# A helical minibinder against a Bacillaceae thermonuclease family protein

## The starting design

The target is a thermonuclease family protein from Bacillaceae, possibly a single domain of it, and the binder is a 63-residue helical miniprotein.

Target sequence: MNININTMEDLLYWYSAHVDRIIDGDTVVFSDLDLGFELVFKNKHGRLLGINAPELHAKDEETRFKANVSKEYLASRLTGQDVIIHSKEVDDFGRILCDVYLKEEYINQTILAEGYAVVFEPK

Starting binder sequence: SPETLLQIYVTMEQLKHFLGPKKMKKLYREFSKRIENGEDLSKILERLEEILREAVREKEEKQ

Predicted complex (target, then binder):
Amino acid sequence: MNININTMEDLLYWYSAHVDRIIDGDTVVFSDLDLGFELVFKNKHGRLLGINAPELHAKDEETRFKANVSKEYLASRLTGQDVIIHSKEVDDFGRILCDVYLKEEYINQTILAEGYAVVFEPK
Amino acid sequence: SPETLLQIYVTMEQLKHFLGPKKMKKLYREFSKRIENGEDLSKILERLEEILREAVREKEEKQ
Repeated sequence: MNININTMEDLLYWYSAHVDRIIDGDTVVFSDLDLGFELVFKNKHGRLLGINAPELHAKDEETRFKANVSKEYLASRLTGQDVIIHSKEVDDFGRILCDVYLKEEYINQTILAEGYAVVFEPK
Repeated sequence: SPETLLQIYVTMEQLKHFLGPKKMKKLYREFSKRIENGEDLSKILERLEEILREAVREKEEKQ
């Protein structure tokens, strides 16, 4: 029986997490990140992959307003919720780079579609 | 509520059609702080709608 290694890898790197609070429109804090085997990371920052929210500390007042709207939107969806995340890497600041799912909803995509963030593609 | 946030966003975009850049800059600054401070979003929306109604009335009176 042939097992496709890419199919097996598609099952990897999924974790349960509890969202404590939102830092900004693309950054969350997980109070609990369940790694399995009774291992739980506490208070880990997650960075939503593929999106860039307006900066909370931007010089431009319109950008700061939009940043606060984006943050509040993400908070209204995720704060206090249990989510499933998919993550293969951590950035240089220790943030978990992740796709975030609330139930079956892909939140990274929803925040883009609602206009609270833009696509982030590193050059 | 996500619906209230959407209405706040839309109302601000509508205000851009009636107010100049200086007034819009002040509104963005003020309401950004109110959202950041956790003020009730329904109260924020009510105030923005009042500002929009006044702006529309003032424009119509100048015509």

The binder lays its first two helices against a helical stretch of the target. The target's Phe65 is surrounded by binder residues Ile8, Met12, Tyr28, Phe31, Ser32 and Ile35. On one side, the binder's Lys16 and Arg29 form salt bridges with the target's Glu62 and Glu61, respectively. On the other, the start of helix 1 rests against the target's Glu72 and Tyr73.

All structures and binding effects described here are model predictions, and experiments might show otherwise. Each variant is built on, and compared with, the best design so far, called the reference.

## The charged patch and its surroundings

E13Q neutralizes a helix 1 glutamate that lies near the like charge of the target's Glu62. The change is predicted to impair binding severely. The model no longer places the binder reliably, a result the starting contacts do not explain, since removing a repulsion would be expected to help.

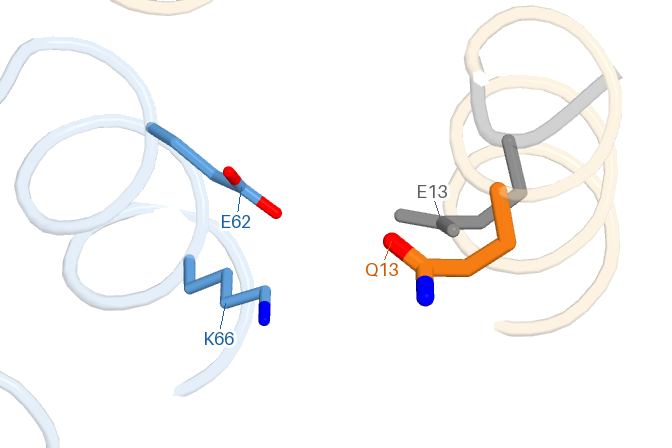
E13Q near the target's Glu62 and Lys66, with the old side chain in gray, the new one in orange and target residues in blue. Dashes in these pictures mark polar contacts in a single prediction; the text counts only contacts that most of the models share.

P2I+Y28K alters both helices. The binder's Pro2 touches the target's Tyr73, while its Tyr28 lies across the target's Glu61, Glu62 and Phe65 and hydrogen-bonds to Glu62. The modelled interaction gets much weaker, with no dependable placement. Lysine suits the nearby acids in charge but lacks tyrosine's flat packing surface, although the change at position 2 may also contribute.

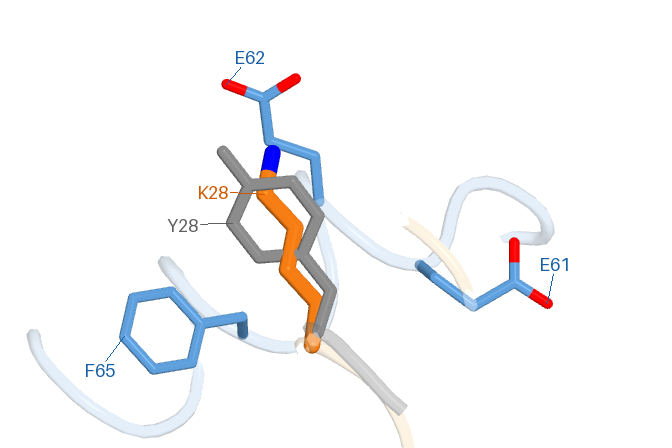
Y28K beside the target's Glu61, Glu62 and Phe65, with the variant laid onto the reference pose.

Y9K replaces a helix 1 ring that leans on the target's Lys66. This variant underperforms badly in silico, and its binding mode is uncertain. Tyrosine can cover the hydrocarbon stem of Lys66, whereas a second lysine probably brings repulsion instead.

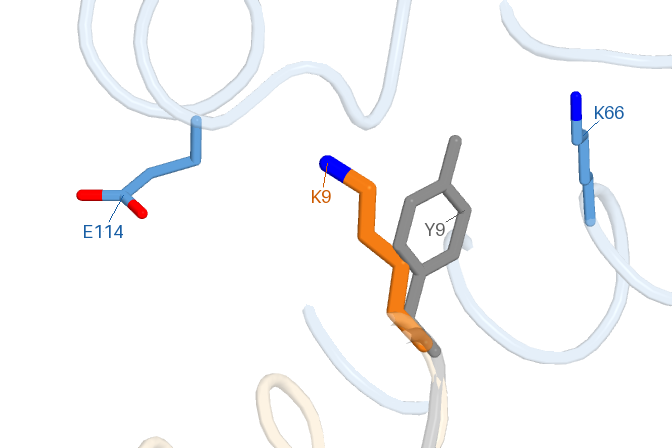
Y9K with the target's Lys66 and Glu114, the variant superimposed on the reference pose.

K25M takes the charge from a helix 2 lysine that rests against the target's Glu61. Predicted binding is greatly impaired, and no clear arrangement emerges. Methionine is similar in length, so the loss may reflect the value of positive charge beside this acidic patch, even without a salt bridge.

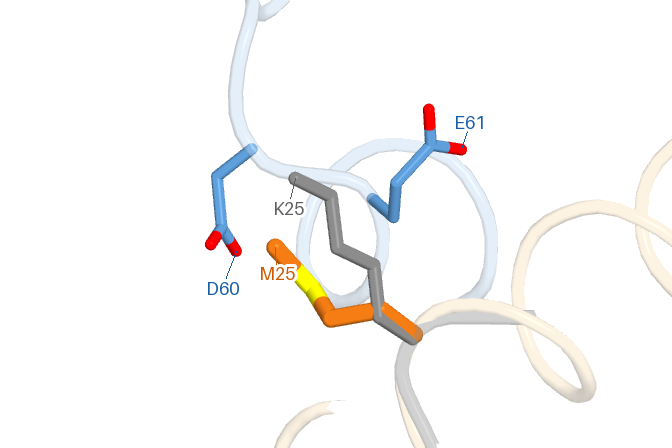
K25M near the target's Asp60 and Glu61.

## Helix 2 along the target's Glu61 to Asn68

In S32Q+I35V, both changes fall beside the target's Phe65. The binder's Ser32 touches that ring and hydrogen-bonds to the target's Asn68 and Arg64 backbone, while its Ile35 contacts Phe65 and Asn68. The pair substantially weakens the modelled interaction and leaves the pose unresolved. Glutamine may crowd a tight site, or valine may reach too little of the target.

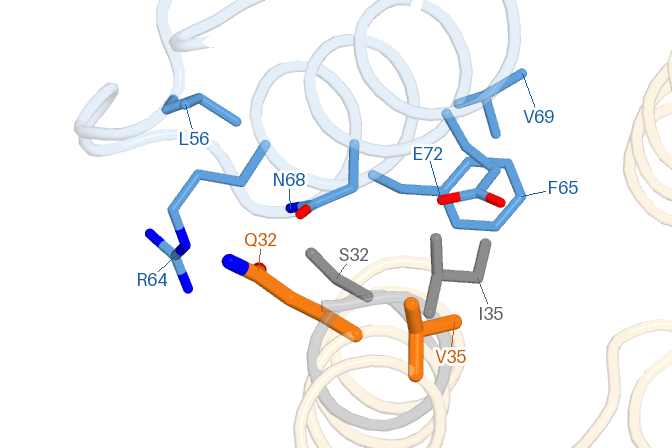
S32Q+I35V around the target's Arg64, Phe65 and Asn68, overlaid on the reference pose.

L6V+Y28N shortens the binder's Leu6, which only grazes Tyr116 in a target loop, and replaces the tyrosine spanning the target's Glu61, Glu62 and Phe65. The variant underperforms in silico and cannot be positioned with confidence. Asparagine can form hydrogen bonds but is probably too short to cover the same surface. The valine's share in the result is unknown.

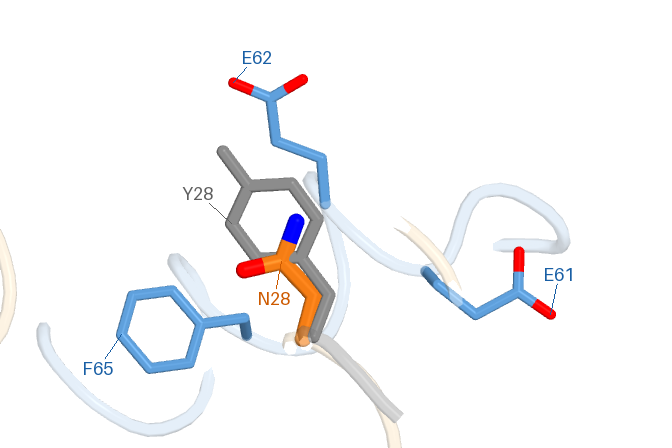
Y28N with the target's Glu61, Glu62 and Phe65, the variant laid onto the reference pose.

H17A+Y28M combines a change at the binder's His17, which has no consistent target contact, with another at Tyr28, the hydrogen-bond partner of the target's Glu62. Together they are predicted to impair binding strongly, and the placement becomes unreliable. Methionine's lack of a ring and hydroxyl is a plausible cause, though this pair does not isolate it.

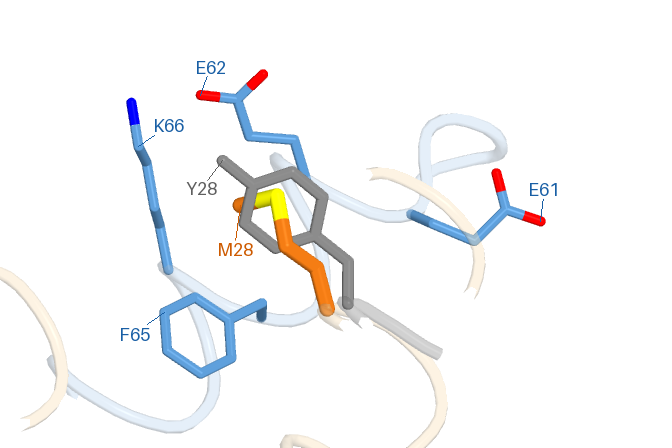
Y28M near the target's Glu61, Glu62 and Phe65, superimposed on the reference pose.

R29L removes a binder arginine that lies against the target's Glu61 and forms a salt bridge with it, while also sitting near the target's positive Arg64. The modelled interaction becomes far weaker, without a well-defined pose. Losing the salt bridge apparently costs more than relieving the repulsion gains.

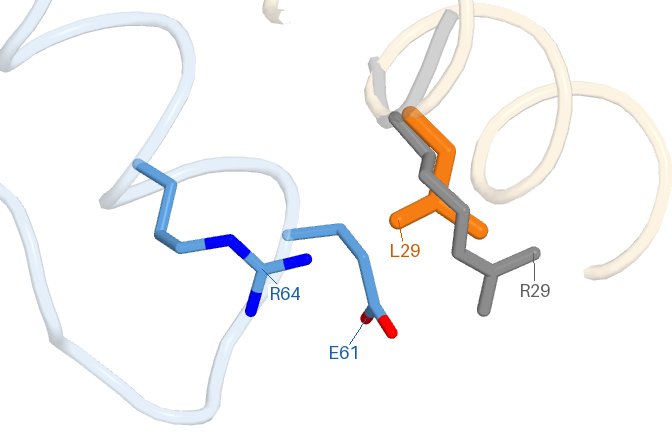
R29L with the target's Glu61 and Arg64.

## The Tyr116 loop and the Glu62 side of the site

L6N puts a polar amide in place of the binder leucine that brushes the target's Tyr116. It outperforms the reference in silico by a wide margin. Asn6 still makes only glancing contact with Tyr116, and the binder's Lys16 now lies near the like charge of the target's Lys66, so the contacts do not explain the gain. A polar residue may simply suit this edge better. L6N is carried forward in the new reference.

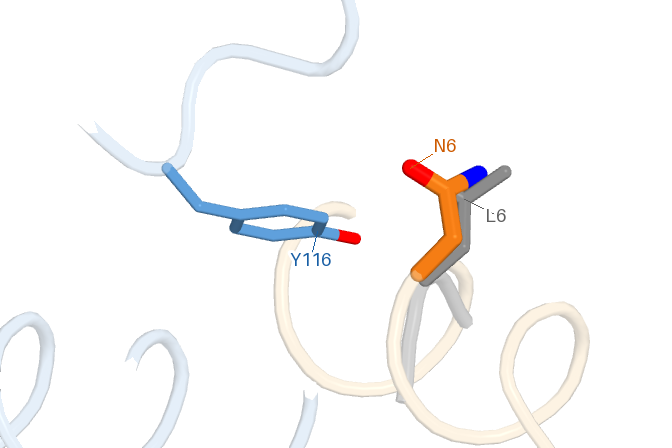
L6N beside the target's Tyr116.

K25R+Y28R places arginines at binder positions that both touch the target's Glu61, with Tyr28 also reaching Glu62 and Phe65. Predicted binding suffers greatly, and the model settles on no trustworthy pose. Extra positive charge evidently does not ensure a fit here, perhaps because shape matters too. Either change could be responsible.

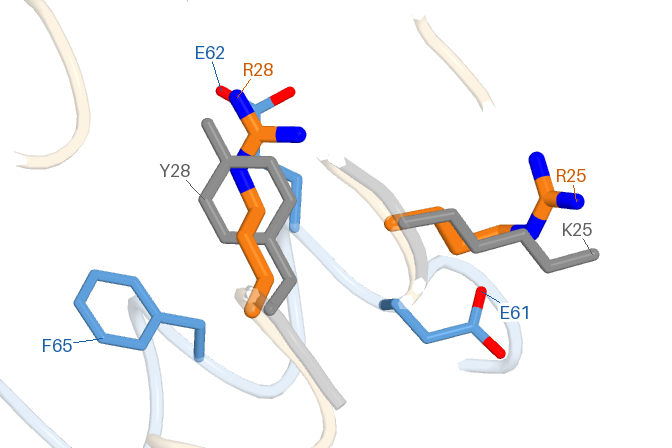
K25R+Y28R facing the target's Glu61, Glu62 and Phe65, overlaid on the reference pose.

Y28M now appears alone, replacing the binder ring that covers the target's Glu61, Glu62 and Phe65. The modelled interaction weakens sharply, and the binder's position is again uncertain. This single change suggests that a flexible hydrophobic chain cannot replace tyrosine's combination of aromatic packing and a hydrogen bond to Glu62.

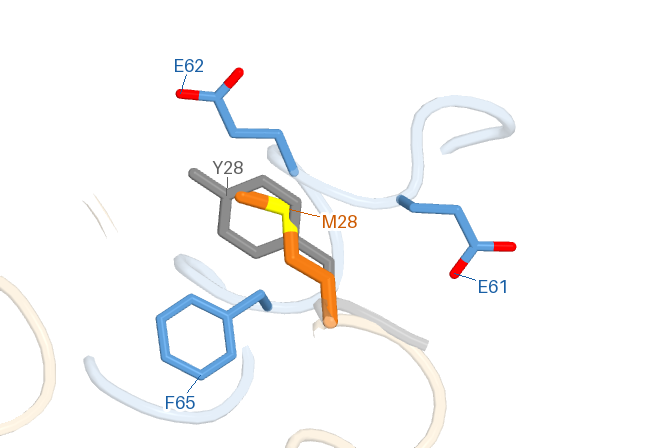
Y28M with the target's Glu61, Glu62 and Phe65.

L5Y enlarges a helix 1 leucine that sits against the target's Val69, Glu72 and Tyr73. The change is predicted to impair binding considerably. Tyr5 keeps Val69 and reaches the target's Tyr116, but gives up Glu72 and Tyr73. The binder's Ser32 trades its contacts with the Phe65 ring and Asn68 for a hydrogen bond to the Phe65 backbone, and its Glu36 engages Asn68. The ring may be too bulky for leucine's niche.

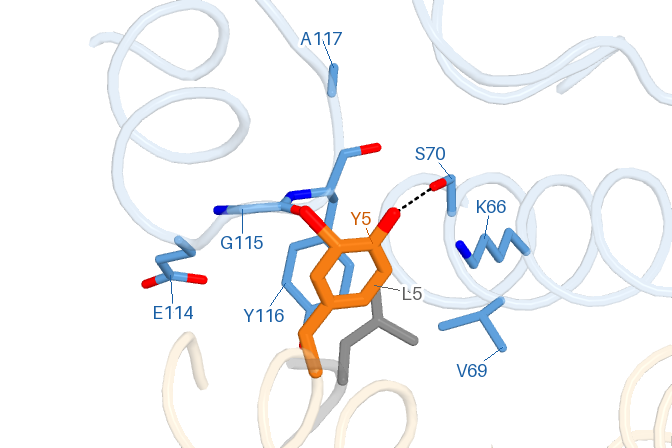
L5Y near the target's Val69 and Tyr116, with the reference binder laid onto the new pose.

Y28M+R29E changes neighbouring binder residues, the tyrosine bonded to the target's Glu62 and the arginine paired with its Glu61. In silico, the variant underperforms heavily and has no reliable pose. An acid facing Glu61 is likely unfavorable, but Y28M is damaging on its own, so the cost of the charge reversal cannot be separated.

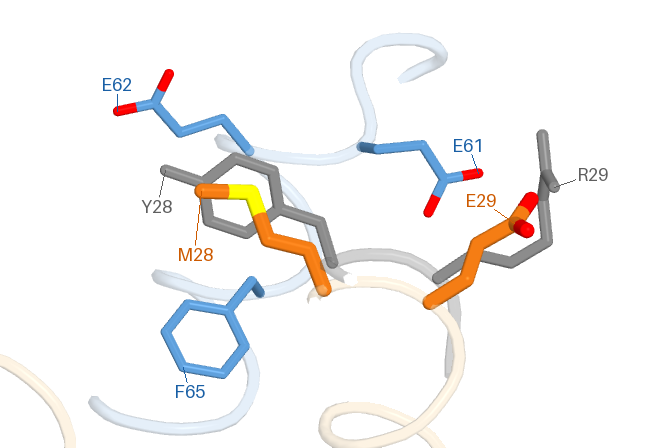
Y28M+R29E opposite the target's Glu61, Glu62 and Phe65.

## The surface from Phe65 to Tyr73

S32G+I35K changes two binder residues that contact the target's Phe65 and Asn68, with Ile35 also touching Glu72 in this reference. The modelled interaction gets much weaker. Gly32 makes no lasting contact, and Lys35 leaves Phe65 and Asn68 while forming a salt bridge with Glu72. Elsewhere, the binder's Pro2 meets the target's Ser76, and its Asn6 and Tyr9 engage Tyr116. These gains seem unable to offset the lost packing around Phe65, and glycine may also loosen the helix.

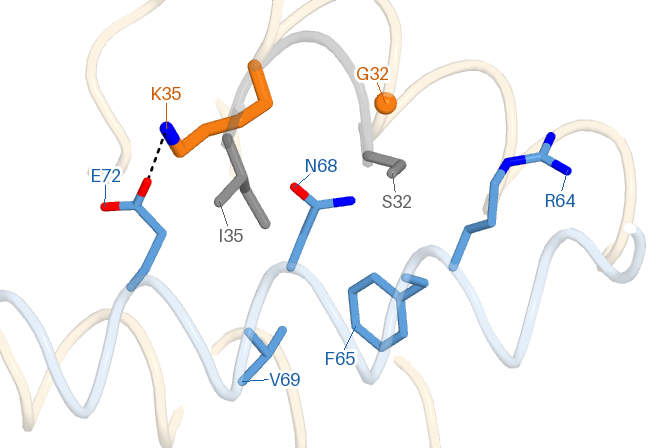
S32G+I35K with the target's Phe65, Asn68 and Glu72.

L5K+K25R replaces the binder leucine nestled against the target's Val69, Glu72 and Tyr73, along with the lysine beside its Glu61. A large loss of binding is predicted, with the docking left in doubt. Lys5 would bring charge to a partly hydrophobic site, though the arginine may share the responsibility.

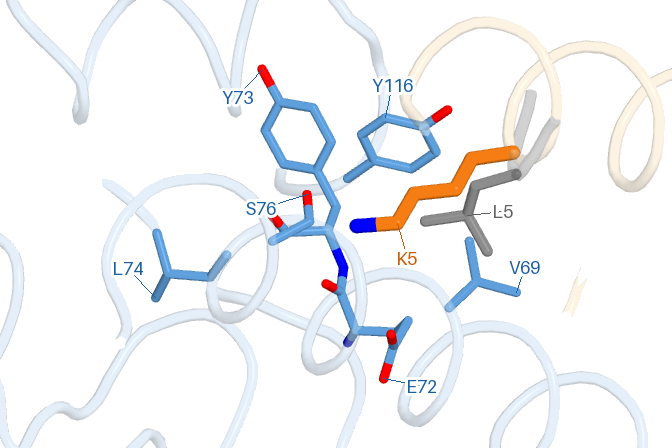
L5K among the target's Val69, Glu72 and Tyr73, superimposed on the reference pose.

Q14E+I35L adds an acid at the binder's Gln14, which makes no persistent target contact, and reshapes the isoleucine touching the target's Phe65, Asn68 and Glu72. The pair is predicted to improve binding. Glu14 still has no steady partner, and Leu35 retains Phe65 and Asn68 but not Glu72. The binder's Asn6 hydrogen-bonds to the target's Tyr116, and its Tyr9 gains contact with Val69 and Tyr116, while Ser32 loses the Phe65 ring and Asn68. Leucine may let the helices settle more favorably, but neither change is tested alone. Both are kept.

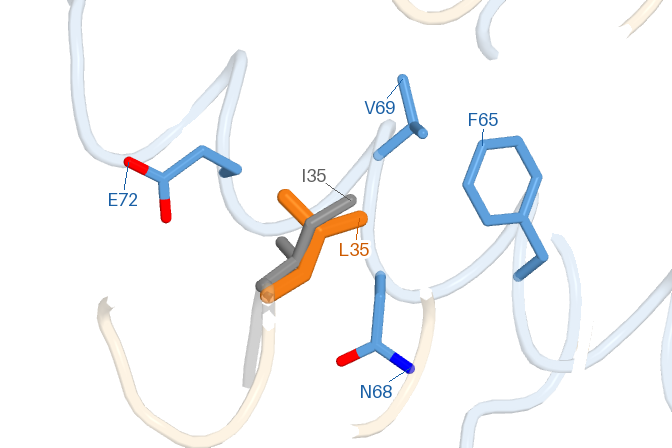
I35L with the target's Phe65, Asn68, Val69 and Glu72.

## The final design and what the target favors

The best design overall carries L6N+Q14E+I35L. It far outperforms the start in silico, and its interface is modelled with confidence.

Final binder sequence: SPETLNQIYVTMEELKHFLGPKKMKKLYREFSKRLENGEDLSKILERLEEILREAVREKEEKQ

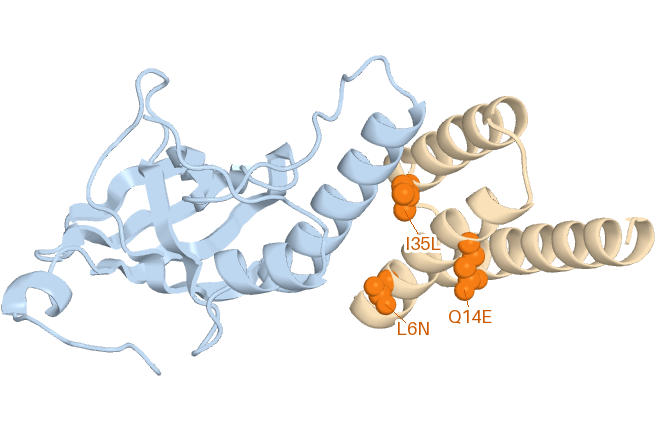
The final complex, with the target in pale blue, the binder in pale orange and side chains that differ from the start as orange spheres.

The predictions favor hydrophobic cover for the target's Phe65, supplied by the binder's Met12, Tyr28, Phe31 and Leu35. Tyr28 also hydrogen-bonds to the target's Glu62, and every variant that replaces it underperforms in silico. Small, polar Ser32 fits alongside, bonded to the Phe65 backbone, although it is only ever changed together with position 35.

At the target's Glu61 and Glu62, the predictions favor the binder's basic Lys25 and Arg29, with Lys16 supplying another salt bridge. The target's Lys66 suits the binder's aromatic Tyr9 and acidic Glu13. The latter forms a salt bridge with Lys66 in the final model, which may explain why neutralizing it is costly. Binder position 5 favors leucine against the target's Val69, Glu72 and Tyr73, and position 6 favors asparagine over leucine beside Tyr116.

The predictions argue against removing the charges at binder positions 13, 25 and 29, putting lysine at 9, or placing a bulky ring at 5. They also caution against giving up packing on the target's Phe65 in exchange for a peripheral salt bridge.